# Antibody variants against an Oxalobacteraceae helix-turn-helix regulator

Our target is a helix-turn-helix transcriptional regulator from Oxalobacteraceae.

Target sequence: MTPFSAFLHDFCRSRGMRQKEFASHIGVDPSYLSAIINGRKNSLGNSIAERIEERFTLSEEEKLRLRTAIKFSKMRHQIPAHANPEEYELVCRIMDSLGKLKAAQIKIMNEALKL

Starting antibody Fv, numbered sequentially along each chain: VH: EVQLVESGGGLVQPGGSLRLSCAASGFTFSYSEMNWVRQAPGKGLEWVGEIAPEAFSSTTHYAESVKGRFTISRDDSKNSLYLQMNSLKTEDTAVYYCARLVYVASDWDDTDLNKDPWGQGTTVTVSS VL: DIVMTQTPLSLSVTPGQPASISCKSSQSLLTDHGYNLLNWVLQKPGQSPQRLIYEASNRDSGVPDRFSGSGSGTDFTLKISRVEAEDVGVYYCMQRYDLPTFGQGTKLEIK

Predicted starting complex, target first:
Amino acid sequence: MTPFSAFLHDFCRSRGMRQKEFASHIGVDPSYLSAIINGRKNSLGNSIAERIEERFTLSEEEKLRLRTAIKFSKMRHQIPAHANPEEYELVCRIMDSLGKLKAAQIKIMNEALKL
Amino acid sequence: EVQLVESGGGLVQPGGSLRLSCAASGFTFSYSEMNWVRQAPGKGLEWVGEIAPEAFSSTTHYAESVKGRFTISRDDSKNSLYLQMNSLKTEDTAVYYCARLVYVASDWDDTDLNKDPWGQGTTVTVSS
Amino acid sequence: DIVMTQTPLSLSVTPGQPASISCKSSQSLLTDHGYNLLNWVLQKPGQSPQRLIYEASNRDSGVPDRFSGSGSGTDFTLKISRVEAEDVGVYYCMQRYDLPTFGQGTKLEIK
């Protein structure tokens, strides 16, 4: 489940809204939105966040969660050309570990990035 | 009734340009991803490109065979899809279809949005 | 691009007999969510294409149950249990895992 899919589930639940009603409010076919949520299509960007904020009244917490969720829900990431060999290895080890990481490991990794 | 009607086909010389149109009715055009598919005489189907809904910035993608020469656009106020074809080659000779190519959302049980309409096609001939 | 290979390219079938069409992809069409992103499309003579099967095995609304799709990953099959005259046309497999590509087509004729 991507962060955007999780945001959408929580948002729709908190507003008593079905996902197809959400699709209609932002102006997209439910099947297209479903394909994005379920990993059949990779199409998330800043413009959809602007559309959601335009069509719904979001709290400041919801706006932050939405932007964060879209940022971290991209299905394709490229390692920057300036990354060094150690950074390449780190990314690959993390990728190989996805789905198997414990919550404590994720927390430690995120805190390490703040140093 | 959902309908897609292509127009603008014709005879053009290699290196020339042509603009195809597709008029949509019977569904909310601005909500839908739209596609162009072509079929050369006596050959199979070839996907040409797609354009996303307005909510997704109308982002386009193209088959490698046409990238850089063809441009897809939409005018949601006119329920119209366009294909601008530049630097035409003889291998671009085909019937061109517009189509919705729907992603099925079985969880949502909406059979009208699961339909996959295609137009009748418009013929482009690229010949000296 | 994902290459789709159909066999056979042509079938001639006596009415009431079964038909089977194979489609192989150059890479797996199975998503991490367990969906095989392969469709079957029919183009009847003089008509625009129409989707018959989505996600390898699901019939579209209005498609007779004599049509069935199966397979996973790279190998897929469309079967017609009893061919009828109205089934004449060209059958294509199409993948939606990445930018769409079609197989070469299989022409079905009545003998």

Every structure and binding effect here is computed rather than measured, and may be mistaken.

## Around target Asp29 and Tyr32

We begin with VH Y31L/A52I. VH Tyr31 lies along target Gly27, Val28 and Asp29 and hydrogen-bonds to the Ser24 backbone, while VH Ala52 grazes target Tyr32. The pair is expected to reduce affinity sharply. No reliable pose emerges, so we cannot tell which replacement is responsible.

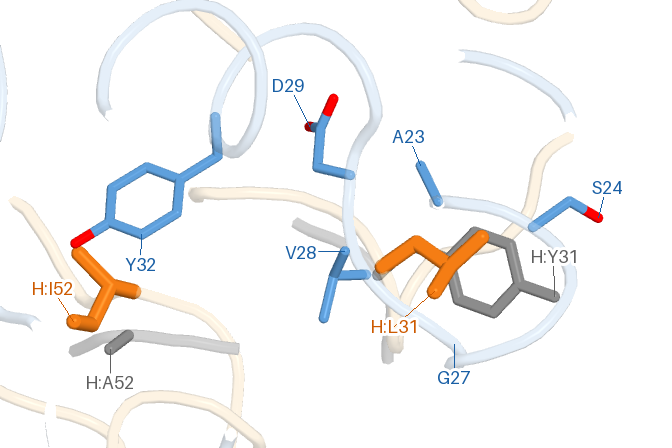
VH Y31L/A52I, with old side chains gray, new ones orange, and target residues, including Ser24, Asp29 and Tyr32, blue. Here and below, any dashes link polar atoms that lie close in one sampled model; the text follows the consensus of the predictions, so the two can differ.

Now take VH A52P alone, replacing that same alanine beside target Tyr32. This is expected to reduce affinity. Proline touches the tyrosine just as lightly, and VL Tyr35 even gains a hydrogen bond to target Arg40, so the contacts offer no explanation. Perhaps proline strains the loop.

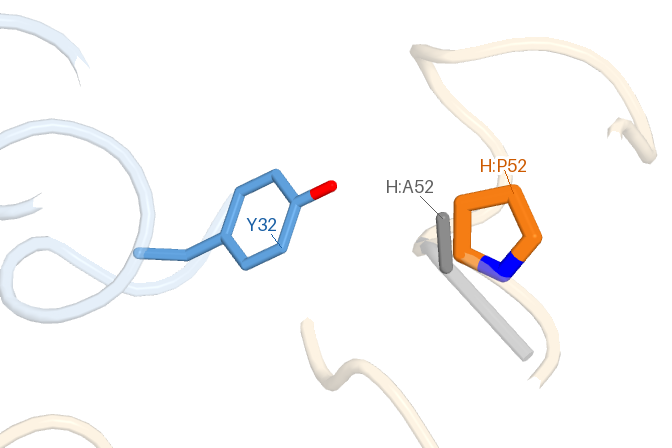
VH A52P beside target Tyr32.

## Along the target from Gly27 to Lys41

Next comes VH W108L with VL H33N. The tryptophan spreads over target Gln19, Lys20, Pro30, Leu33 and Ser34; the histidine just reaches target Asn38. Together they are expected to enhance affinity, and both enter the working design. VH Leu108 keeps only the Pro30 contact, while VL Asn33 hydrogen-bonds to the Asn38 backbone and VL Asp32 meets target Met75. The new light-chain contacts may outweigh the lost packing, though neither replacement is tested alone.

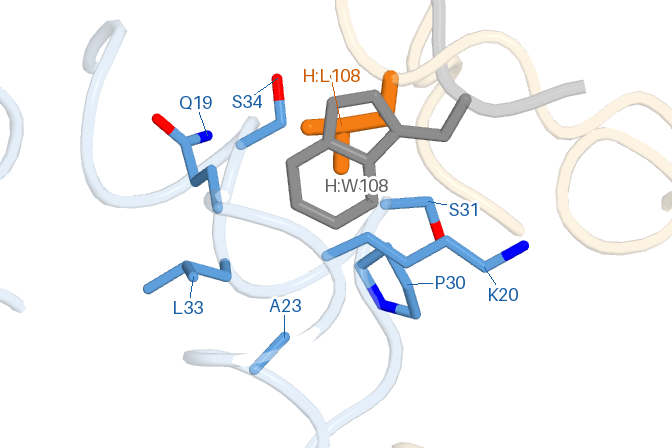
VH W108L among target Gln19, Lys20, Pro30, Leu33 and Ser34.

What about VH P53D with VL Y35H? The proline rests on target Val28 and Tyr32, and the tyrosine on target Arg40. A large drop in affinity is expected. The complex cannot be modelled with confidence; burying a charge against nonpolar surface is one plausible cause.

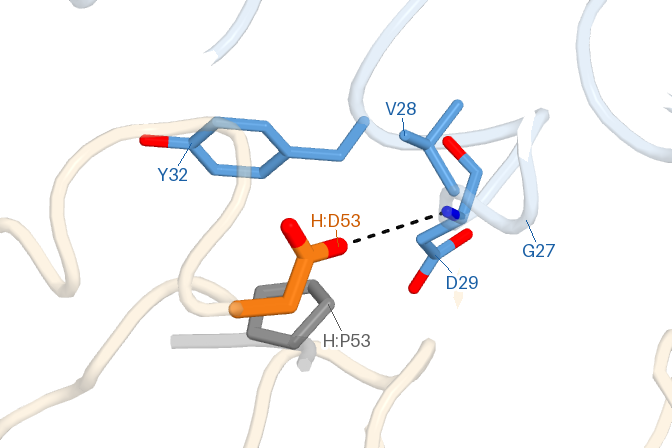
VH P53D near target Val28 and Tyr32.

We turn to VH V104Y with VL E55Q. The valine has no consistent partner, whereas the glutamate forms a salt bridge with target Arg40. Expected affinity is about unchanged, and we keep neither. VH Tyr104 reaches target Ser31, Ser34, Ala35, Asn38 and Arg40, but VL Gln55 loses the bridge. Gains and losses may cancel.

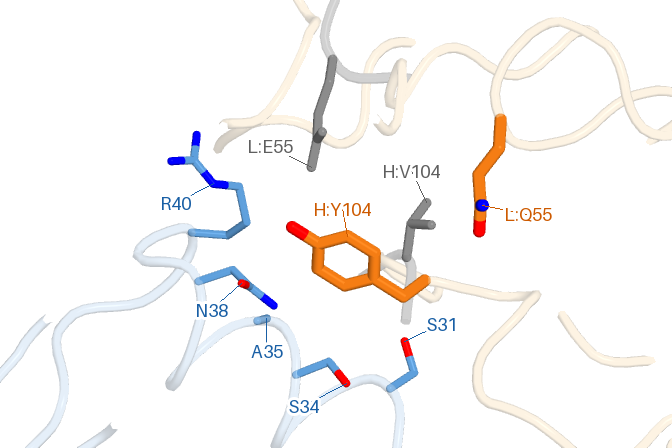
VH V104Y and VL E55Q with target Ser31, Ser34, Asn38 and Arg40.

VH Y31H revisits the tyrosine lying along target Gly27 to Asp29. It is expected to leave affinity much the same, so tyrosine stays. Histidine preserves the packing and the backbone hydrogen bond with Asp29, but drops the bond to target Ser24. That suggests the Ser24 bond is dispensable and another flat ring can serve.

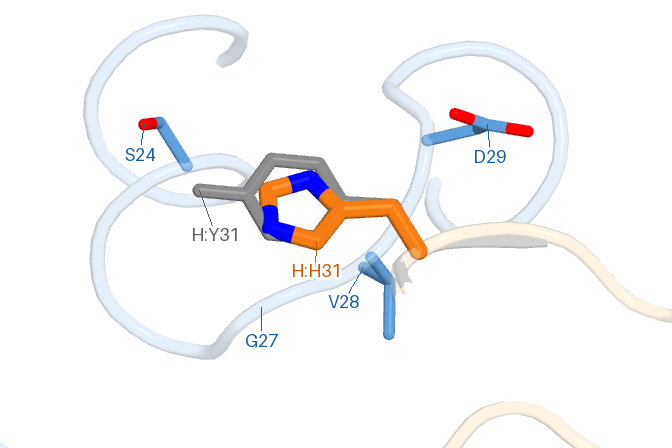
VH Y31H alongside target Ser24, Gly27, Val28 and Asp29.

Consider VH E33Q/A105H. The glutamate touches target Tyr32 and pairs with Lys41; the alanine sits against target Ser31. This trial is expected to reduce affinity. VH Gln33 keeps the Tyr32 contact without the salt bridge, and VH His105 only brushes target Ser34. Losing the charge pair is a likely cost, although the histidine could contribute.

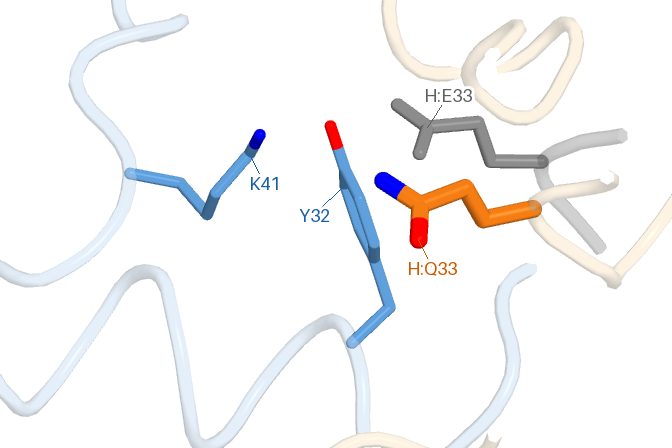
VH E33Q with target Tyr32 and Lys41.

## The rim near target Ser47

Our next trial combines VH S57G with VL D98S. In the working design, the serine has no lasting target contact, and the aspartate skims target Arg76. The combination is expected to enhance affinity, and we carry both forward. VH Gly57 lightly meets target Ser47, and VL Ser98 has no regular partner, so contacts do not account for the gain. Glycine might let its loop settle more comfortably.

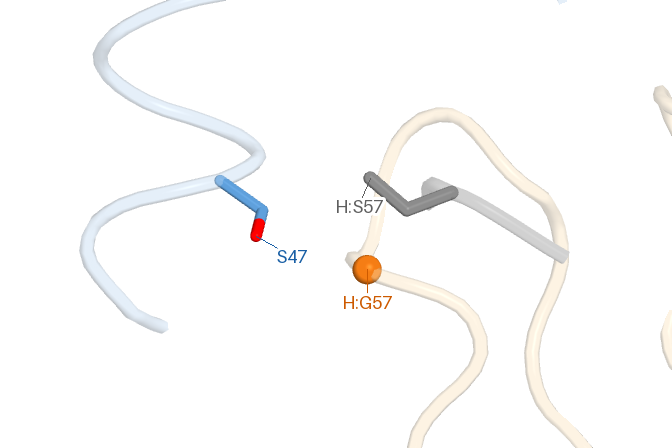
VH S57G near target Ser47.

VH Y31S/G57S puts serine back beside target Ser47 and removes the ring lying along target Gly27 to Asp29. We expect this to reduce affinity greatly. Both serines make hydrogen bonds, VH Ser31 to the Gly27 backbone and VH Ser57 to Ser47. Yet packing at VH position 31 shrinks, and VH Pro53 loses target Val28. The new bonds apparently cannot make up for losing the ring, the glycine, or both.

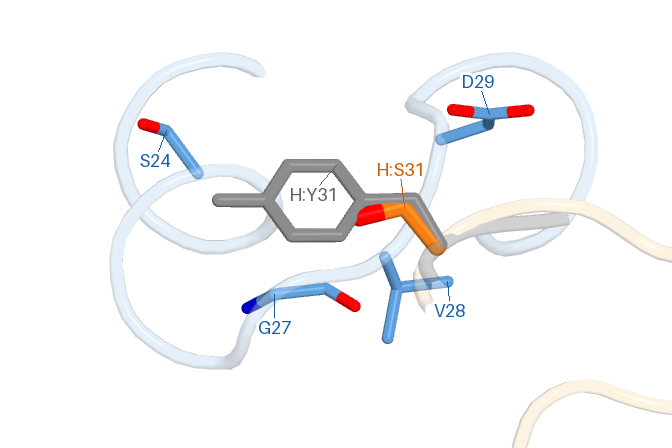
VH Y31S beside target Gly27, Val28 and Asp29.

## The Tyr32 patch and its neighbours on the target

With VH E33Y, an aromatic ring replaces the glutamate that touches target Tyr32 and bridges to Lys41. Affinity is expected to fall steeply. There is no dependable pose to inspect, but tyrosine removes the negative charge, as glutamine does, and adds bulk that may not fit.

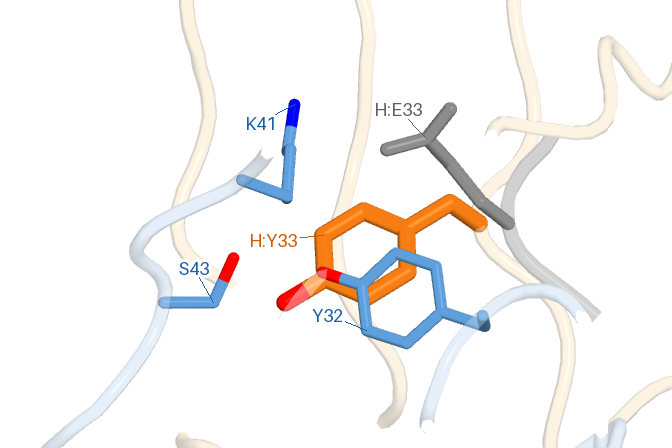
VH E33Y laid onto the earlier design's pose, with target Tyr32, Lys41 and Ser43.

VH P53N changes only the proline resting on target Val28 and Tyr32. It is expected to reduce affinity severely, and its placement on the target is uncertain. Asparagine is neutral, so charge alone cannot explain both trials here. Proline's nonpolar ring, or the loop shape it imposes, probably matters.

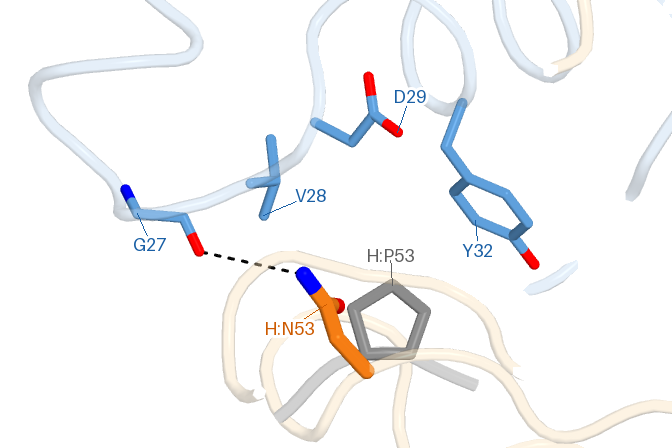
VH P53N next to target Val28 and Tyr32.

Now we try VH Y31P/F56M. The tyrosine covers target Gly27 to Asp29, and the phenylalanine nestles among target Val28, Tyr32, Ile36, Ser43 and Ile48. The expected result is much lower affinity. VH Met56 reaches all the same residues, while VH Pro31 stops packing against Asp29 and VH Ser32 loses its hydrogen bond there. Proline may distort that loop, or flexible methionine may fill the hollow less well.

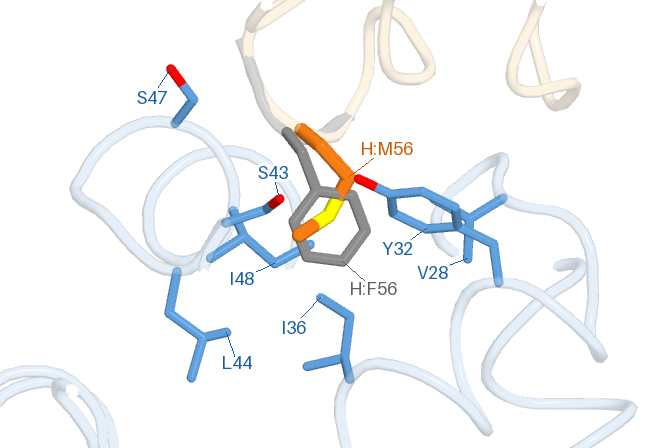
VH F56M among target Val28, Tyr32, Ile36, Ser43 and Ile48.

VH F56S/D107I replaces that same phenylalanine, along with an aspartate that hydrogen-bonds to target Ser34. These replacements are expected to reduce affinity. VH Ser56 retains only target Tyr32, now with a hydrogen bond, and VH Ile107 leans on target Pro30 and Ser31. Emptying the hydrophobic hollow probably costs more than the new contacts return.

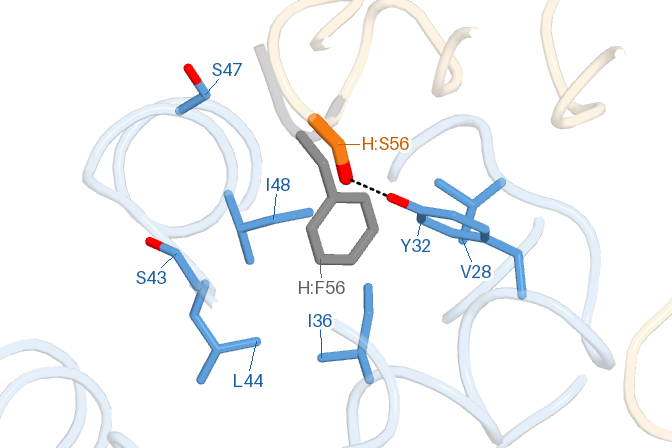
VH F56S with target Val28, Tyr32, Ile36 and Ile48.

Take VH A55Q with VL E55D. The alanine lies against target Arg51, and the glutamate at this stage only grazes target Arg40. The pair is expected to reduce affinity substantially. VH Gln55 adds hydrogen bonds to the target backbone at Ile26, Gly27 and Ile48, but VH Glu54 loses its salt bridge to Arg51, and VL Asp55 falls out of contact. Those charge interactions may be worth more than the added bonds.

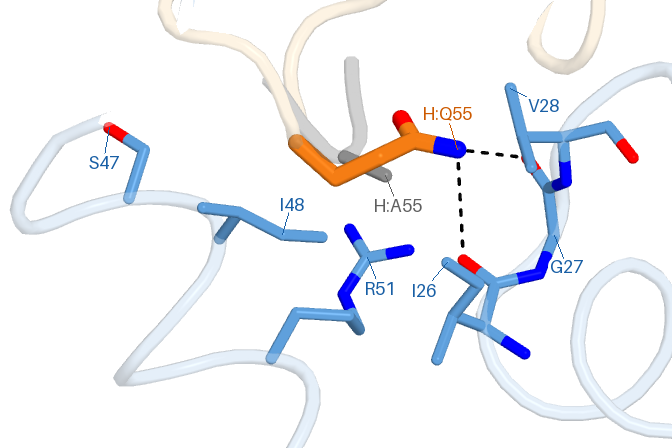
VH A55Q near target Ile26, Gly27, Ile48 and Arg51.

In VH A52L/V102T, both original residues make glancing contacts, alanine with target Tyr32 and valine with target Ser31. Here we expect a large loss of affinity. VH Leu52 presses against Tyr32, VH Thr102 still skims Ser31, and VL Arg96 ends up near the like-charged target Lys41. Extra bulk may shift the interface unfavourably, which would fit the other trials at VH position 52.

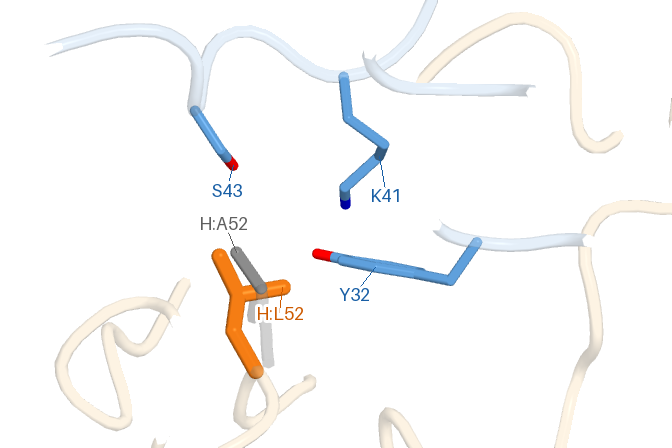
VH A52L with target Tyr32, Lys41 and Ser43.

VH A105D replaces an alanine that now only brushes target Ser34 and Arg40. It is expected to enhance affinity, and joins the working design. The aspartate settles against target Ser31 and Ser34, VH Tyr103 regains contact with Arg40, and VL Tyr35 hydrogen-bonds to target Asn38. A small acidic side chain plausibly suits this polar surface near an arginine, although it forms no salt bridge.

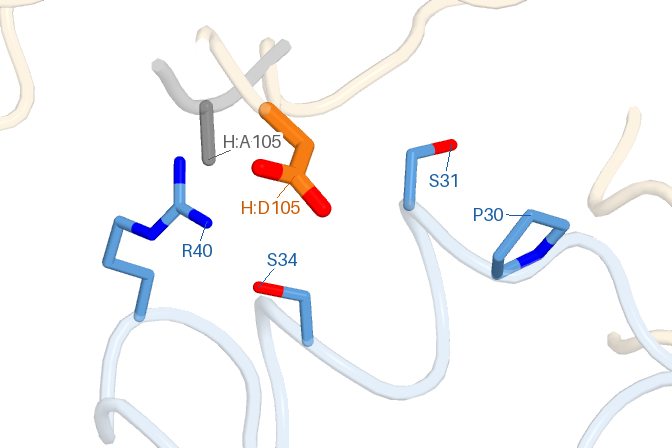
VH A105D beside target Pro30, Ser31, Ser34 and Arg40.

## The interface as a whole

The best design of the series carries VH S57G/A105D/W108L and VL H33N/D98S. Together, these are expected to enhance affinity greatly over the start, and the interface is modelled with confidence.

Its sequence is: VH: EVQLVESGGGLVQPGGSLRLSCAASGFTFSYSEMNWVRQAPGKGLEWVGEIAPEAFGSTTHYAESVKGRFTISRDDSKNSLYLQMNSLKTEDTAVYYCARLVYVDSDLDDTDLNKDPWGQGTTVTVSS VL: DIVMTQTPLSLSVTPGQPASISCKSSQSLLTDNGYNLLNWVLQKPGQSPQRLIYEASNRDSGVPDRFSGSGSGTDFTLKISRVEAEDVGVYYCMQRYSLPTFGQGTKLEIK

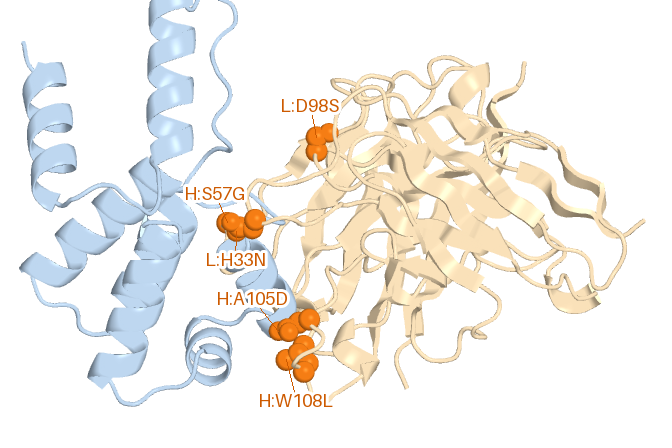
The final complex, with the target pale blue, the binder pale orange, and side chains that differ from the start as orange spheres.

So what does this target want? The predictions favor nonpolar packing around target Val28 and Tyr32, supplied by VH Pro53 and Phe56, with a small alanine at VH position 52. They favor a flat ring, tyrosine or histidine, at VH position 31, beside the hydrogen bond from VH Ser32 to target Asp29.

Around that core, they favor acids facing the target's basic residues: VH Glu33 and Glu50 at Lys41, VH Glu54 at Arg51, and VL Glu55 at Arg40. Aspartate at VH position 105 is the only gain traced to a single replacement. VH Leu108 with VL Asn33, and VH Gly57 with VL Ser98, are supported only as pairs.

The predictions argue against enlarging VH Ala52, making VH Pro53 polar, removing the charge of VH Glu33, or giving up the rings at VH positions 31 and 56, though that last evidence comes from paired replacements. Extra hydrogen bonds do not raise predicted affinity here when core packing or a salt bridge is lost along the way.